The starting design is an antibody Fv set against a VRR-NUC domain-containing protein from an unclassified Mesorhizobium. No binding measurements enter this account: every structure and outcome is computed.

Target sequence: MSEHQIQVSIISYLDRVLPSTIRAVGVSNNPRSAIAGAKEKARGMRKGFPDILLTGAFHGLLEVKQEGSYLRPEQEEWRDFLAAQQVPVAVVRSIDDVRETLTGWGVRLREAA

Starting design: VH: EVQLQQSGAELVKPGASVKLSCTASGFPLTELYIHWVKQRPEKGLEWIGRINGRYGVTKYDPKFQDKATITADTSSNTAYLQLSSLTSEDTAVYYCAGRTIYTGLYWGQGTTLTVSS VL: DIQMTQSPASLSASVGETVTITCRASGNLDGLVAWYQQKQGKSPQLLVYNADNLEDGVPSRFSGSGSGTQYSLKINSLQPEDFGSYYCQHQGESPTTFGGGTKLEIK

This is the structural model for those sequences.
């Protein structure tokens, strides 16, 4: 399963289970081309920033990785910075990882109807 | 280019603690990751852990989690490795090695630690 | 954690020969591999980083290659000063790991 497919499934899951006080947003952090990258950087895009922002009553970040993949140097730097600011950050590889992460952060998940 | 100067050789008794130092020049410590690596004779390189010089965030190999404490003092441009409850298994050369986010490791000269009763 | 397997563990070669040292990982390293030379009694020295970038001042007879889970260091036309130990390293996030090393001897 590609990182793209994993992220799509995670976003779909978050849309179903997050309480109304918390929202998830995908973050564009990879340019499509060198020209697009320069324009997006000028507008504030940051290489290596985590893939998903949770915000509202709770703030945290999720980095989506395939099984067997590790953080690149830019992602490691972002994680160290965020940890120093006491911002929750986790690497997730599946919906199950997301569920465990949110539970460990104390986020109450909505029950399936 | 990162240049790292390590403290001198240490001879200590079992059960003691020791604090090794690693002073950077050529780059401010706030732009570096400083890694610590153990090498015993006839053994390879064992990664102990590292510190992010800018934020003070550490990571350790689980084998060293209860043995080693890595700290940094950005005002003196110096990182430290503290080793506790020393045993003969801690006798080794200890290297500090520095990098930015874009490079491999640039190594200090090593500090020989001998733990002997 | 990623397991790094370096081969061979030791290697005897003559001056002028070409040798290849291999590093194999249990997971994808995304090109984040460095190579170091350690001469006896000295600290390791960086040769190659990010798989194939030769460090400034390192002779061009050294080259790195590889992708995914397998990486190599090639030394063309060995010189007397090339004998020593060689280590690969995963440059990724912690724990960073070293290969077991390759001792390169003259013979």
């Amino acid at each position: 399963m590609s990182e793209h497919q994993i992220q799509v499934s995670i976003i779909s899951y978050l849309d179903r289970v997050l309480p109304s006080t918390i929202r998830a947003v995908g973050v564009s952090n990879n340019p499509r081309s060198a020209i697009a990258g320069a324009k997006e950087k000028a507008r504030g895009m940051r290489k290596g920033f985590p893939d998903i922002l949770l915000t509202g009553a709770f703030h945290g970040l999720l980095e989506v990785k395939q099984e067997g993949s590790y953080l690149r140097p830019e992602q490691e730097e972002w994680r160290d910075f965020l940890a120093a600011q006491q911002v929750p950050v986790a690497v997730v590889r599946s919906i199950d990882d997301v569920r465990e992460t949110l539970t460990g952060w104390g986020v109450r998940l909505r029950e399936a109807a | 280019e990162v240049q790292l100067q390590q403290s001198g050789a240490e001879l200590v008794k079992p059960g003691a603690s020791v604090k090794l130092s690693c002073t950077a020049s050529g780059f401010p410590l706030t732009e570096l990751y400083i890694h610590w690596v153990k090498q015993r004779p006839e053994k390879g390189l064992e990664w102990i852990g590292r510190i992010n010089g800018r934020y003070g965030v550490t990571k350790y190999d689980p084998k060293f989690q209860d043995k080693a404490t890595i700290t940094a003092d950005t005002s003196s441009n110096t990182a430290y490795l503290q080793l506790s409850s020393l045993t003969s298994e801690d006798t080794a050369v200890y290297y500090c090695a520095g990098r930015t986010i874009y490079t491999g490791l640039y190594w200090g000269q090593g500090t020989t630690l001998t733990v002997s009763s | 954690d990623i397991q790094m397997t370096q081969s061979p563990a030791s290697l005897s070669a003559s001056v002028g020969e070409t040798v290849t040292i291999t590093c194999r990982a249990s997971g994808n390293l995304d090109g984040l591999v460095a190579w170091y030379q350690q001469k006896q009694g000295k600290s390791p020295q960086l040769l190659v980083y990010n798989a194939d970038n030769l460090e400034d001042g390192v002779p061009s007879r050294f080259s790195g290659s590889g992708s995914g889970t397998q990486y190599s260091l090639k030394i063309n036309s060995l010189q007397p000063e090339d004998f020593g130990s060689y280590y690969c390293q995963h440059q990724g996030e912690s724990p960073t790991t070293f290969g077991g090393g390759t001792k390169l001897e003259i013979k």

Antibody residues carry the prefix H: or L: and are numbered sequentially along each chain, while unprefixed residues belong to the target. The heavy chain faces an acidic helix. H:Tyr33 and H:Asn52 hydrogen-bond to Glu77 and Asp80, H:Arg50 forms salt bridges with Glu76 and Asp80, and H:Tyr55 rests on Asp80, Phe81 and Ala84. The light chain covers the start of that helix and the preceding loop, including Tyr70, Leu71 and Arg72. Each candidate is built on the incumbent, the best design so far, and compared with it.

The first candidate combines H:Y33K/N52E with L:D30Q, and our calculations indicate that it strongly disfavors complex formation. No reliable pose emerges, so we can reason only from the old contacts. Lysine in CDR-H1 might suit the acidic helix, but H:Glu52 would put a negative charge where asparagine bonded to Glu77 and Asp80, making repulsion a plausible cause. The CDR-L1 mutation also alters a residue with a backbone hydrogen bond to Arg72.

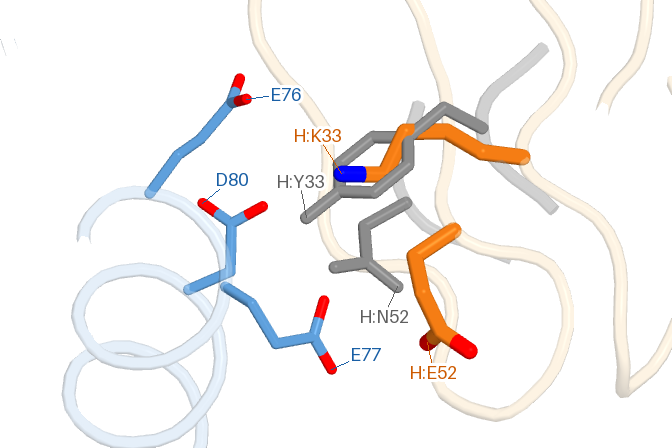
H:Y33K/N52E laid onto the incumbent's pose near Glu76, Glu77 and Asp80, with old side chains gray, new ones orange and target residues blue. These views use one predicted model apiece and draw its polar contacts as dashes; the description keeps to bonds found in a majority of the models.

Under H:Y33R/I101L/T103K, interaction with the target is expected to be much weaker. The complex cannot be placed with confidence. In CDR-H3, H:Ile101 packed on Glu77, while H:Thr103 had no stable contact. Adding positive charge near an acidic surface is not enough here, perhaps because arginine cannot reproduce the bonding geometry of H:Tyr33.

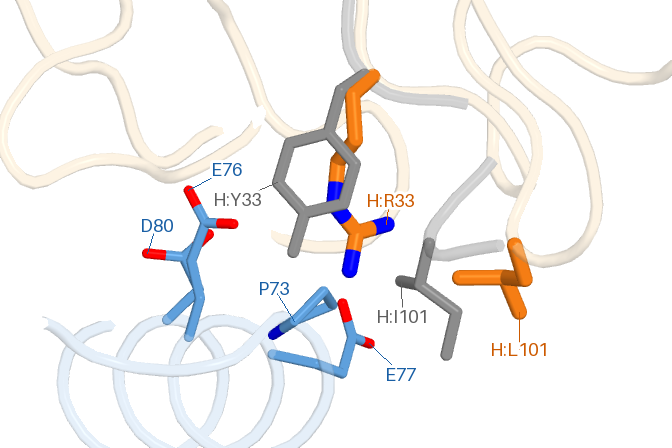
H:Y33R/I101L overlaid on the incumbent's pose beside Pro73, Glu76, Glu77 and Asp80.

Pairing H:Y55N with L:L32E is predicted to be highly unfavorable. The binding mode is again uncertain. Both mutations trade a packing side chain for a polar one: the CDR-H2 ring against Phe81 and Ala84, and the CDR-L1 leucine against Arg72 and Pro73. Any attraction between the new glutamate and Arg72 apparently fails to compensate.

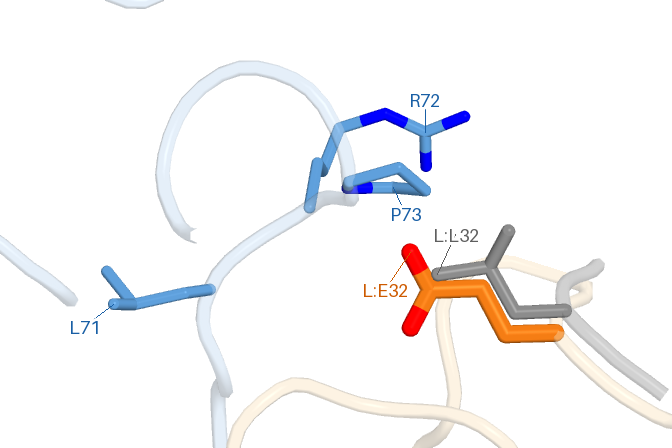
L:L32E overlaid on the incumbent's pose beside Leu71, Arg72 and Pro73.

For this binder, L:L32M/E93I helps predicted binding, and both mutations pass into a new incumbent. Methionine keeps the packing on Arg72 and Pro73. In CDR-L3, L:Glu93 had a salt bridge to Arg79 but also lay against the like-charged Glu76, whereas isoleucine packs on Pro73 and Glu76. L:Ser94 gains a hydrogen bond to Glu76, and H:Ile101 reaches Glu74, although H:Arg99 loses its bridge to Glu76. Exchanging a crowded charge for nonpolar packing may explain the gain, but neither mutation is tested alone.

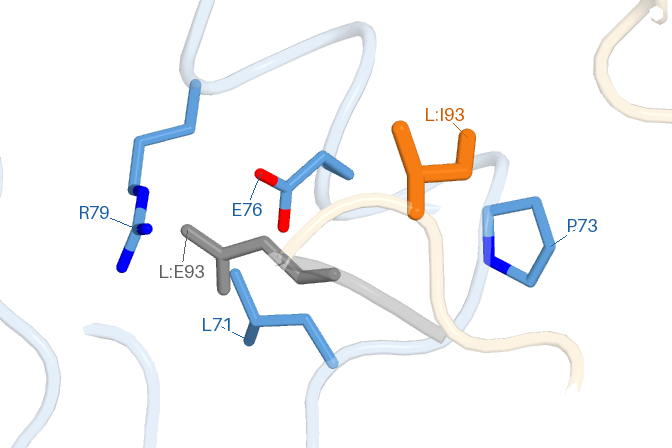
L:E93I with Leu71, Pro73, Glu76 and Arg79.

With L:M32L/I93D, the computed binding call is weaker than the incumbent's. Leucine touches Pro73 but not Arg72, and the short aspartate lies against Tyr70 instead of Pro73 and Glu76. The L:Ser94 hydrogen bond disappears. H:Arg99 recovers its salt bridge, which seems insufficient to offset the light chain's losses.

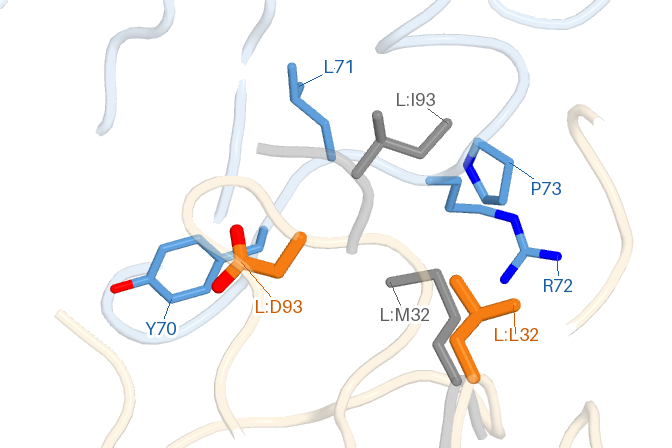
L:M32L/I93D near Tyr70, Leu71, Arg72 and Pro73, with the incumbent laid onto the new pose.

Calculations on H:Y33H/Y55R indicate that complex formation is heavily disfavored. They yield no trustworthy pose. Histidine is shorter than tyrosine and may not reach Glu77 and Asp80. Arginine could pair with Asp80, but it is probably a poor substitute for a ring beside the nonpolar Phe81 and Ala84.

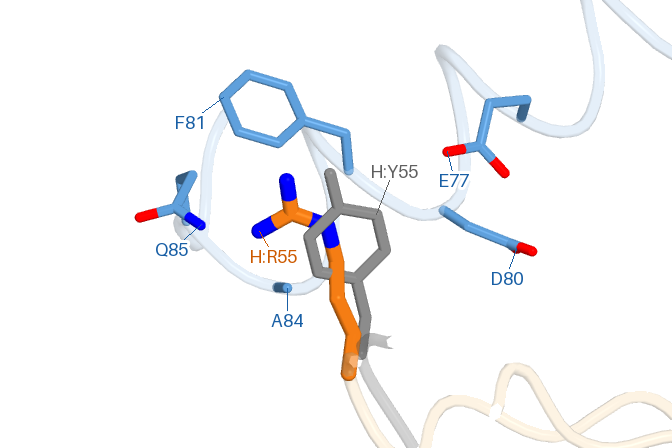
H:Y55R overlaid on the incumbent's pose beside Glu77, Asp80, Phe81, Ala84 and Gln85.

Under H:T103S with L:M32L/I93E, the modelled interaction is less favored. H:Ser103, like the threonine before it, has no lasting contact, so this is nearly the starting design again. L:Glu93 regains its bridge to Arg79, and H:Arg99 its bridge to Glu76, but L:Leu32 misses Arg72 and position L:93 leaves Pro73. Restoring salt bridges need not restore the better fit.

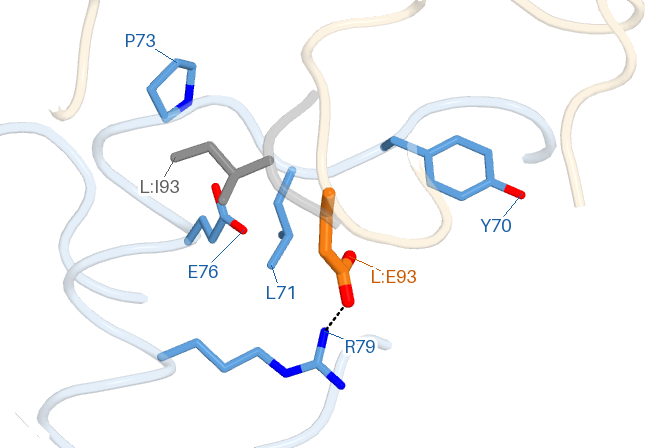
L:I93E with Tyr70, Leu71, Pro73, Glu76 and Arg79.

H:Y55K together with L:Q91T/S94Y is a very unfavorable match for the target in the prediction. The pose is unresolved. Lysine removes the aromatic surface next to Phe81, and a bulky tyrosine replaces the small serine that bonded to Glu76. Either could matter more than the change at L:Gln91, which only grazed Pro73.

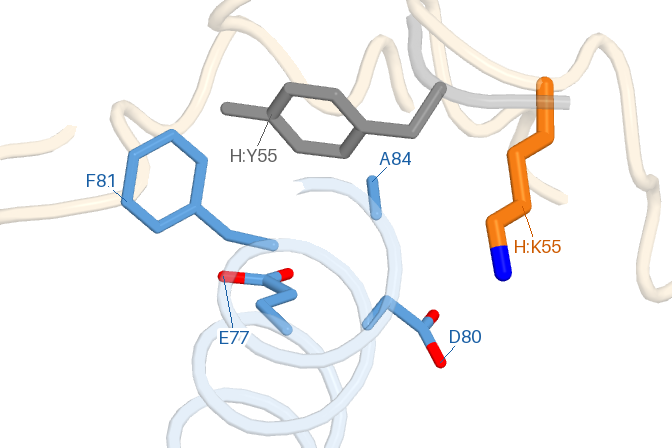
H:Y55K with Glu77, Asp80, Phe81 and Ala84.

H:Y33F/N52T is predicted to hinder binding. Phenylalanine packs on Glu77 but lacks the hydroxyl that bonded to Glu77 and Asp80. Threonine keeps a hydrogen bond to Asp80 and loses the one to Glu77. H:Tyr55 picks up a bond to Glu77, yet the net decline suggests that these carboxylates prefer their original donors.

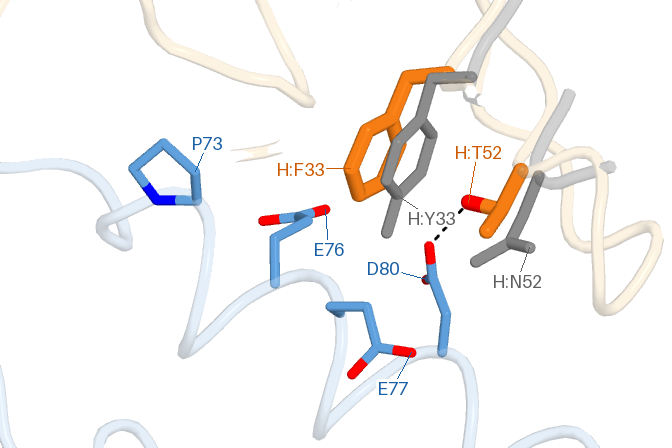
H:Y33F/N52T with Pro73, Glu76, Glu77 and Asp80.

For H:Y102D with L:M32L/S94P, the computed call is greatly weakened binding. No dependable arrangement is found. Proline cannot supply the serine's hydrogen bond to Glu76 and constrains CDR-L3, while leucine again displaces the methionine on Arg72 and Pro73. H:Tyr102 had no consistent contact, but aspartate there brings negative charge toward an acidic region.

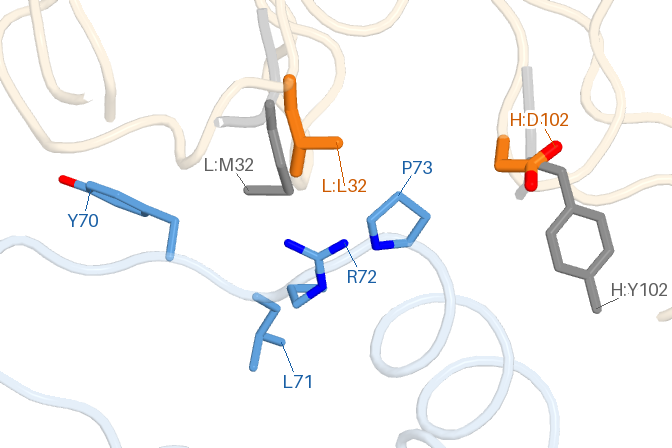
L:M32L and H:Y102D with Tyr70, Leu71, Arg72 and Pro73.

Our calculations show H:Y55M with L:D30Y strongly disfavoring the complex. Its geometry remains uncertain. Methionine is hydrophobic but lacks the flat face that H:Tyr55 presents to the helix. In this incumbent L:Asp30 also forms a salt bridge with Arg72, which tyrosine cannot make, so either chain could be responsible.

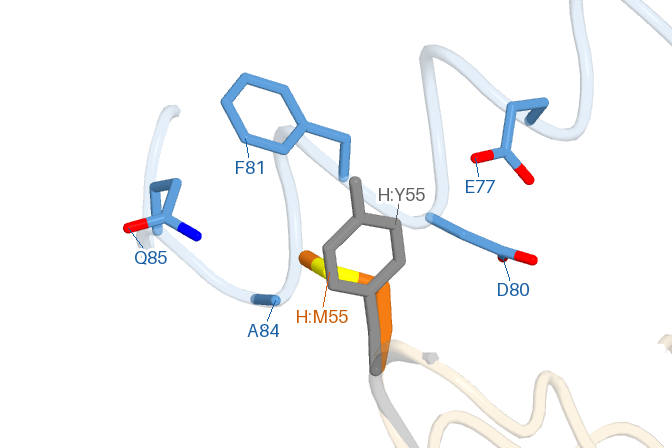
H:Y55M overlaid on the incumbent's pose beside Glu77, Asp80, Phe81, Ala84 and Gln85.

Under H:Y33V with L:G27K/M32G, interaction should be far poorer, according to the model. It settles on no convincing pose. Valine cannot bond to Glu77 or Asp80, and glycine leaves no side chain to cover Arg72 and Pro73. Lysine adds bulk where L:Gly27 just brushed Gly68. Stripping contacts from both chains at once is a likely explanation.

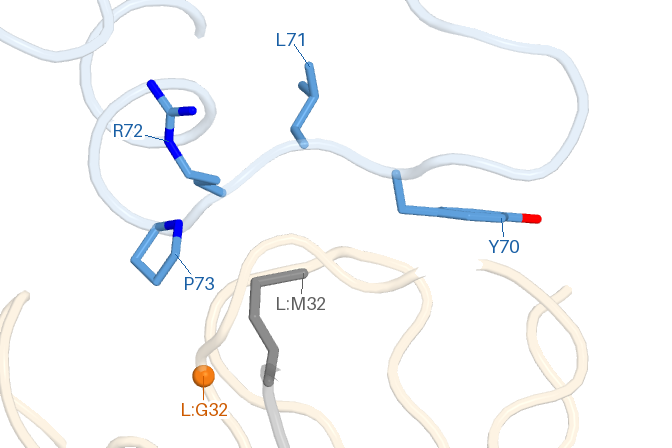
L:M32G with Tyr70, Leu71, Arg72 and Pro73.

The prediction for H:Y33R/I101F with L:D30Y is markedly unfavorable. The new contacts cannot be read reliably. The candidate gives up the H:Tyr33 hydrogen bonds and the L:Asp30 bridge to Arg72, and it introduces a larger ring where H:Ile101 met Pro73 and Glu74. Crowding is possible, but the effects cannot be separated.

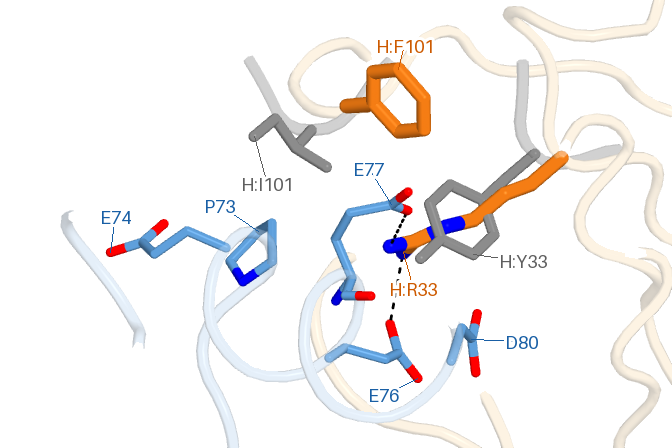
H:Y33R/I101F with Pro73, Glu74, Glu76, Glu77 and Asp80.

H:Y33R/Y55F greatly hinders predicted binding. This time there is a pose to inspect. H:Arg33 forms a salt bridge with Glu77 but does not keep the tyrosine's bond to Asp80. H:Phe55 packs on Glu77, Asp80 and Phe81 and no longer reaches Ala84. These modest shifts do not fully explain so large a drop.

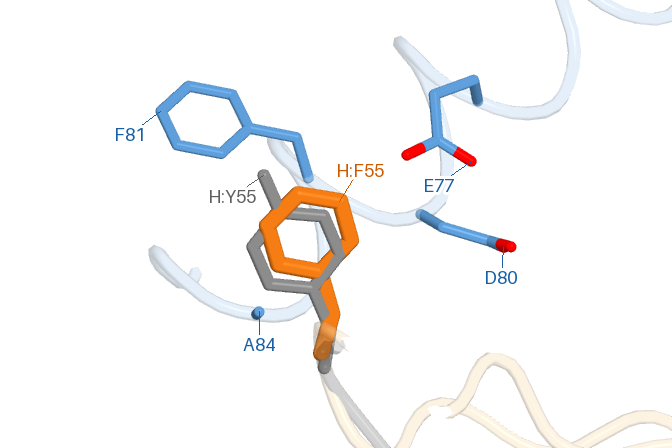
H:Y55F with Glu77, Asp80, Phe81 and Ala84.

With L:M32D/I93D, the modelled call falls far below the incumbent's. L:Asp32 gains a salt bridge to Arg72 and a hydrogen bond to Tyr70, which look attractive in isolation. However, neither position now packs on Pro73, L:Asp93 sits close to the like-charged Glu76, and the L:Ser94 bond is gone. Repulsion and lost nonpolar contact probably outweigh the new polar pairs.

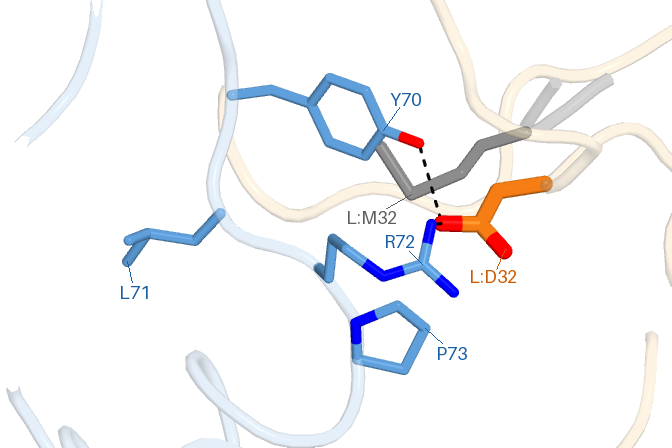
L:M32D with Tyr70, Leu71, Arg72 and Pro73.

Calculations indicate that H:K59R with L:N28H/L29P favors complex formation, and this candidate becomes the incumbent. In CDR-H2, H:Lys59 merely sat near the like-charged Arg79. Arginine remains near it but packs against it and bridges to Glu76 and Asp80, as its broad guanidinium group is well suited to do. In CDR-L1, L:Asn28 scarcely met Gly68, whereas histidine packs on Gln66, Gly68 and Ser69, with a backbone-to-backbone hydrogen bond to Gly68. L:Pro29 makes no steady contact, though it may stiffen the loop. The credit belongs to the set.

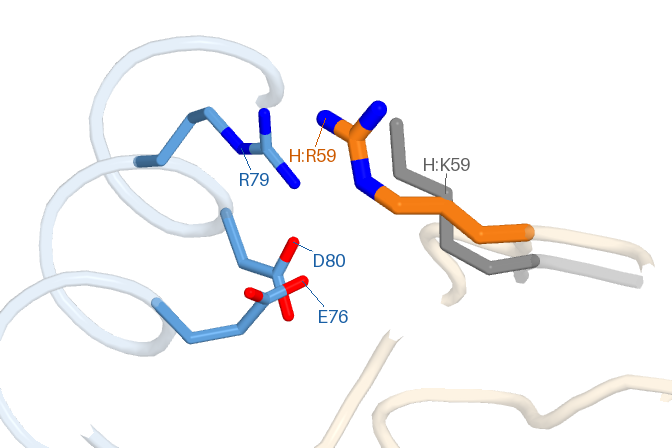
H:K59R with Glu76, Arg79 and Asp80.

Under H:Y33F/R50H with L:S94Y, the expected interaction is much weaker. No credible pose is obtained. The mutations remove the hydroxyl serving Glu77 and Asp80, the arginine bridging Glu76 and Asp80, and the serine bonded to Glu76. Histidine is shorter than arginine and mostly neutral, so the acidic patch is probably left short of partners.

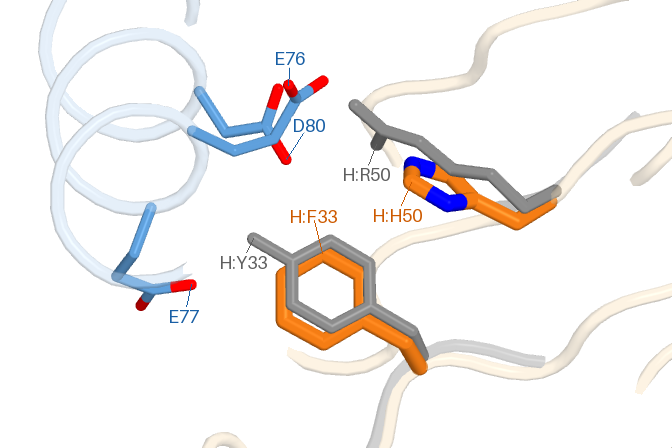
H:Y33F/R50H overlaid on the incumbent's pose beside Glu76, Glu77 and Asp80.

The best design overall carries H:K59R and L:N28H/L29P/L32M/E93I. It is predicted to bind far better than the start, although its modelled interface is only moderately certain.

Final design: VH: EVQLQQSGAELVKPGASVKLSCTASGFPLTELYIHWVKQRPEKGLEWIGRINGRYGVTRYDPKFQDKATITADTSSNTAYLQLSSLTSEDTAVYYCAGRTIYTGLYWGQGTTLTVSS VL: DIQMTQSPASLSASVGETVTITCRASGHPDGMVAWYQQKQGKSPQLLVYNADNLEDGVPSRFSGSGSGTQYSLKINSLQPEDFGSYYCQHQGISPTTFGGGTKLEIK

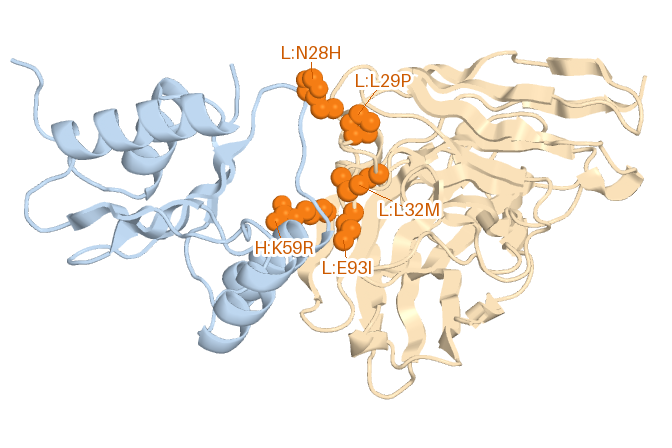
The whole final complex, with the target pale blue, the binder pale orange and side chains that differ from the start as orange spheres.

Against this target, the predictions favor precisely placed partners for Glu76, Glu77 and Asp80: hydrogen-bonding side chains at H:Tyr33, H:Asn52 and L:Ser94, and arginines at H:50 and H:59. They also favor keeping H:Tyr55 against Phe81 and Ala84. Around Pro73 they prefer nonpolar packing, supplied by L:Met32, L:Ile93 and H:Ile101. Along the target loop, the favored design has L:His28 beside Gly68, L:Asp30 beside Arg72, and L:Ile2 and L:Pro95 against Tyr70.

The predictions argue against acidic residues at L:32 or L:93 and against replacing H:Tyr33 or H:Tyr55, even with a positive charge that appears to complement the helix. Because mutations always come in groups, these single-position preferences are inferences. Their common thread is that a new salt bridge seems worthwhile when the surrounding packing and hydrogen bonds survive.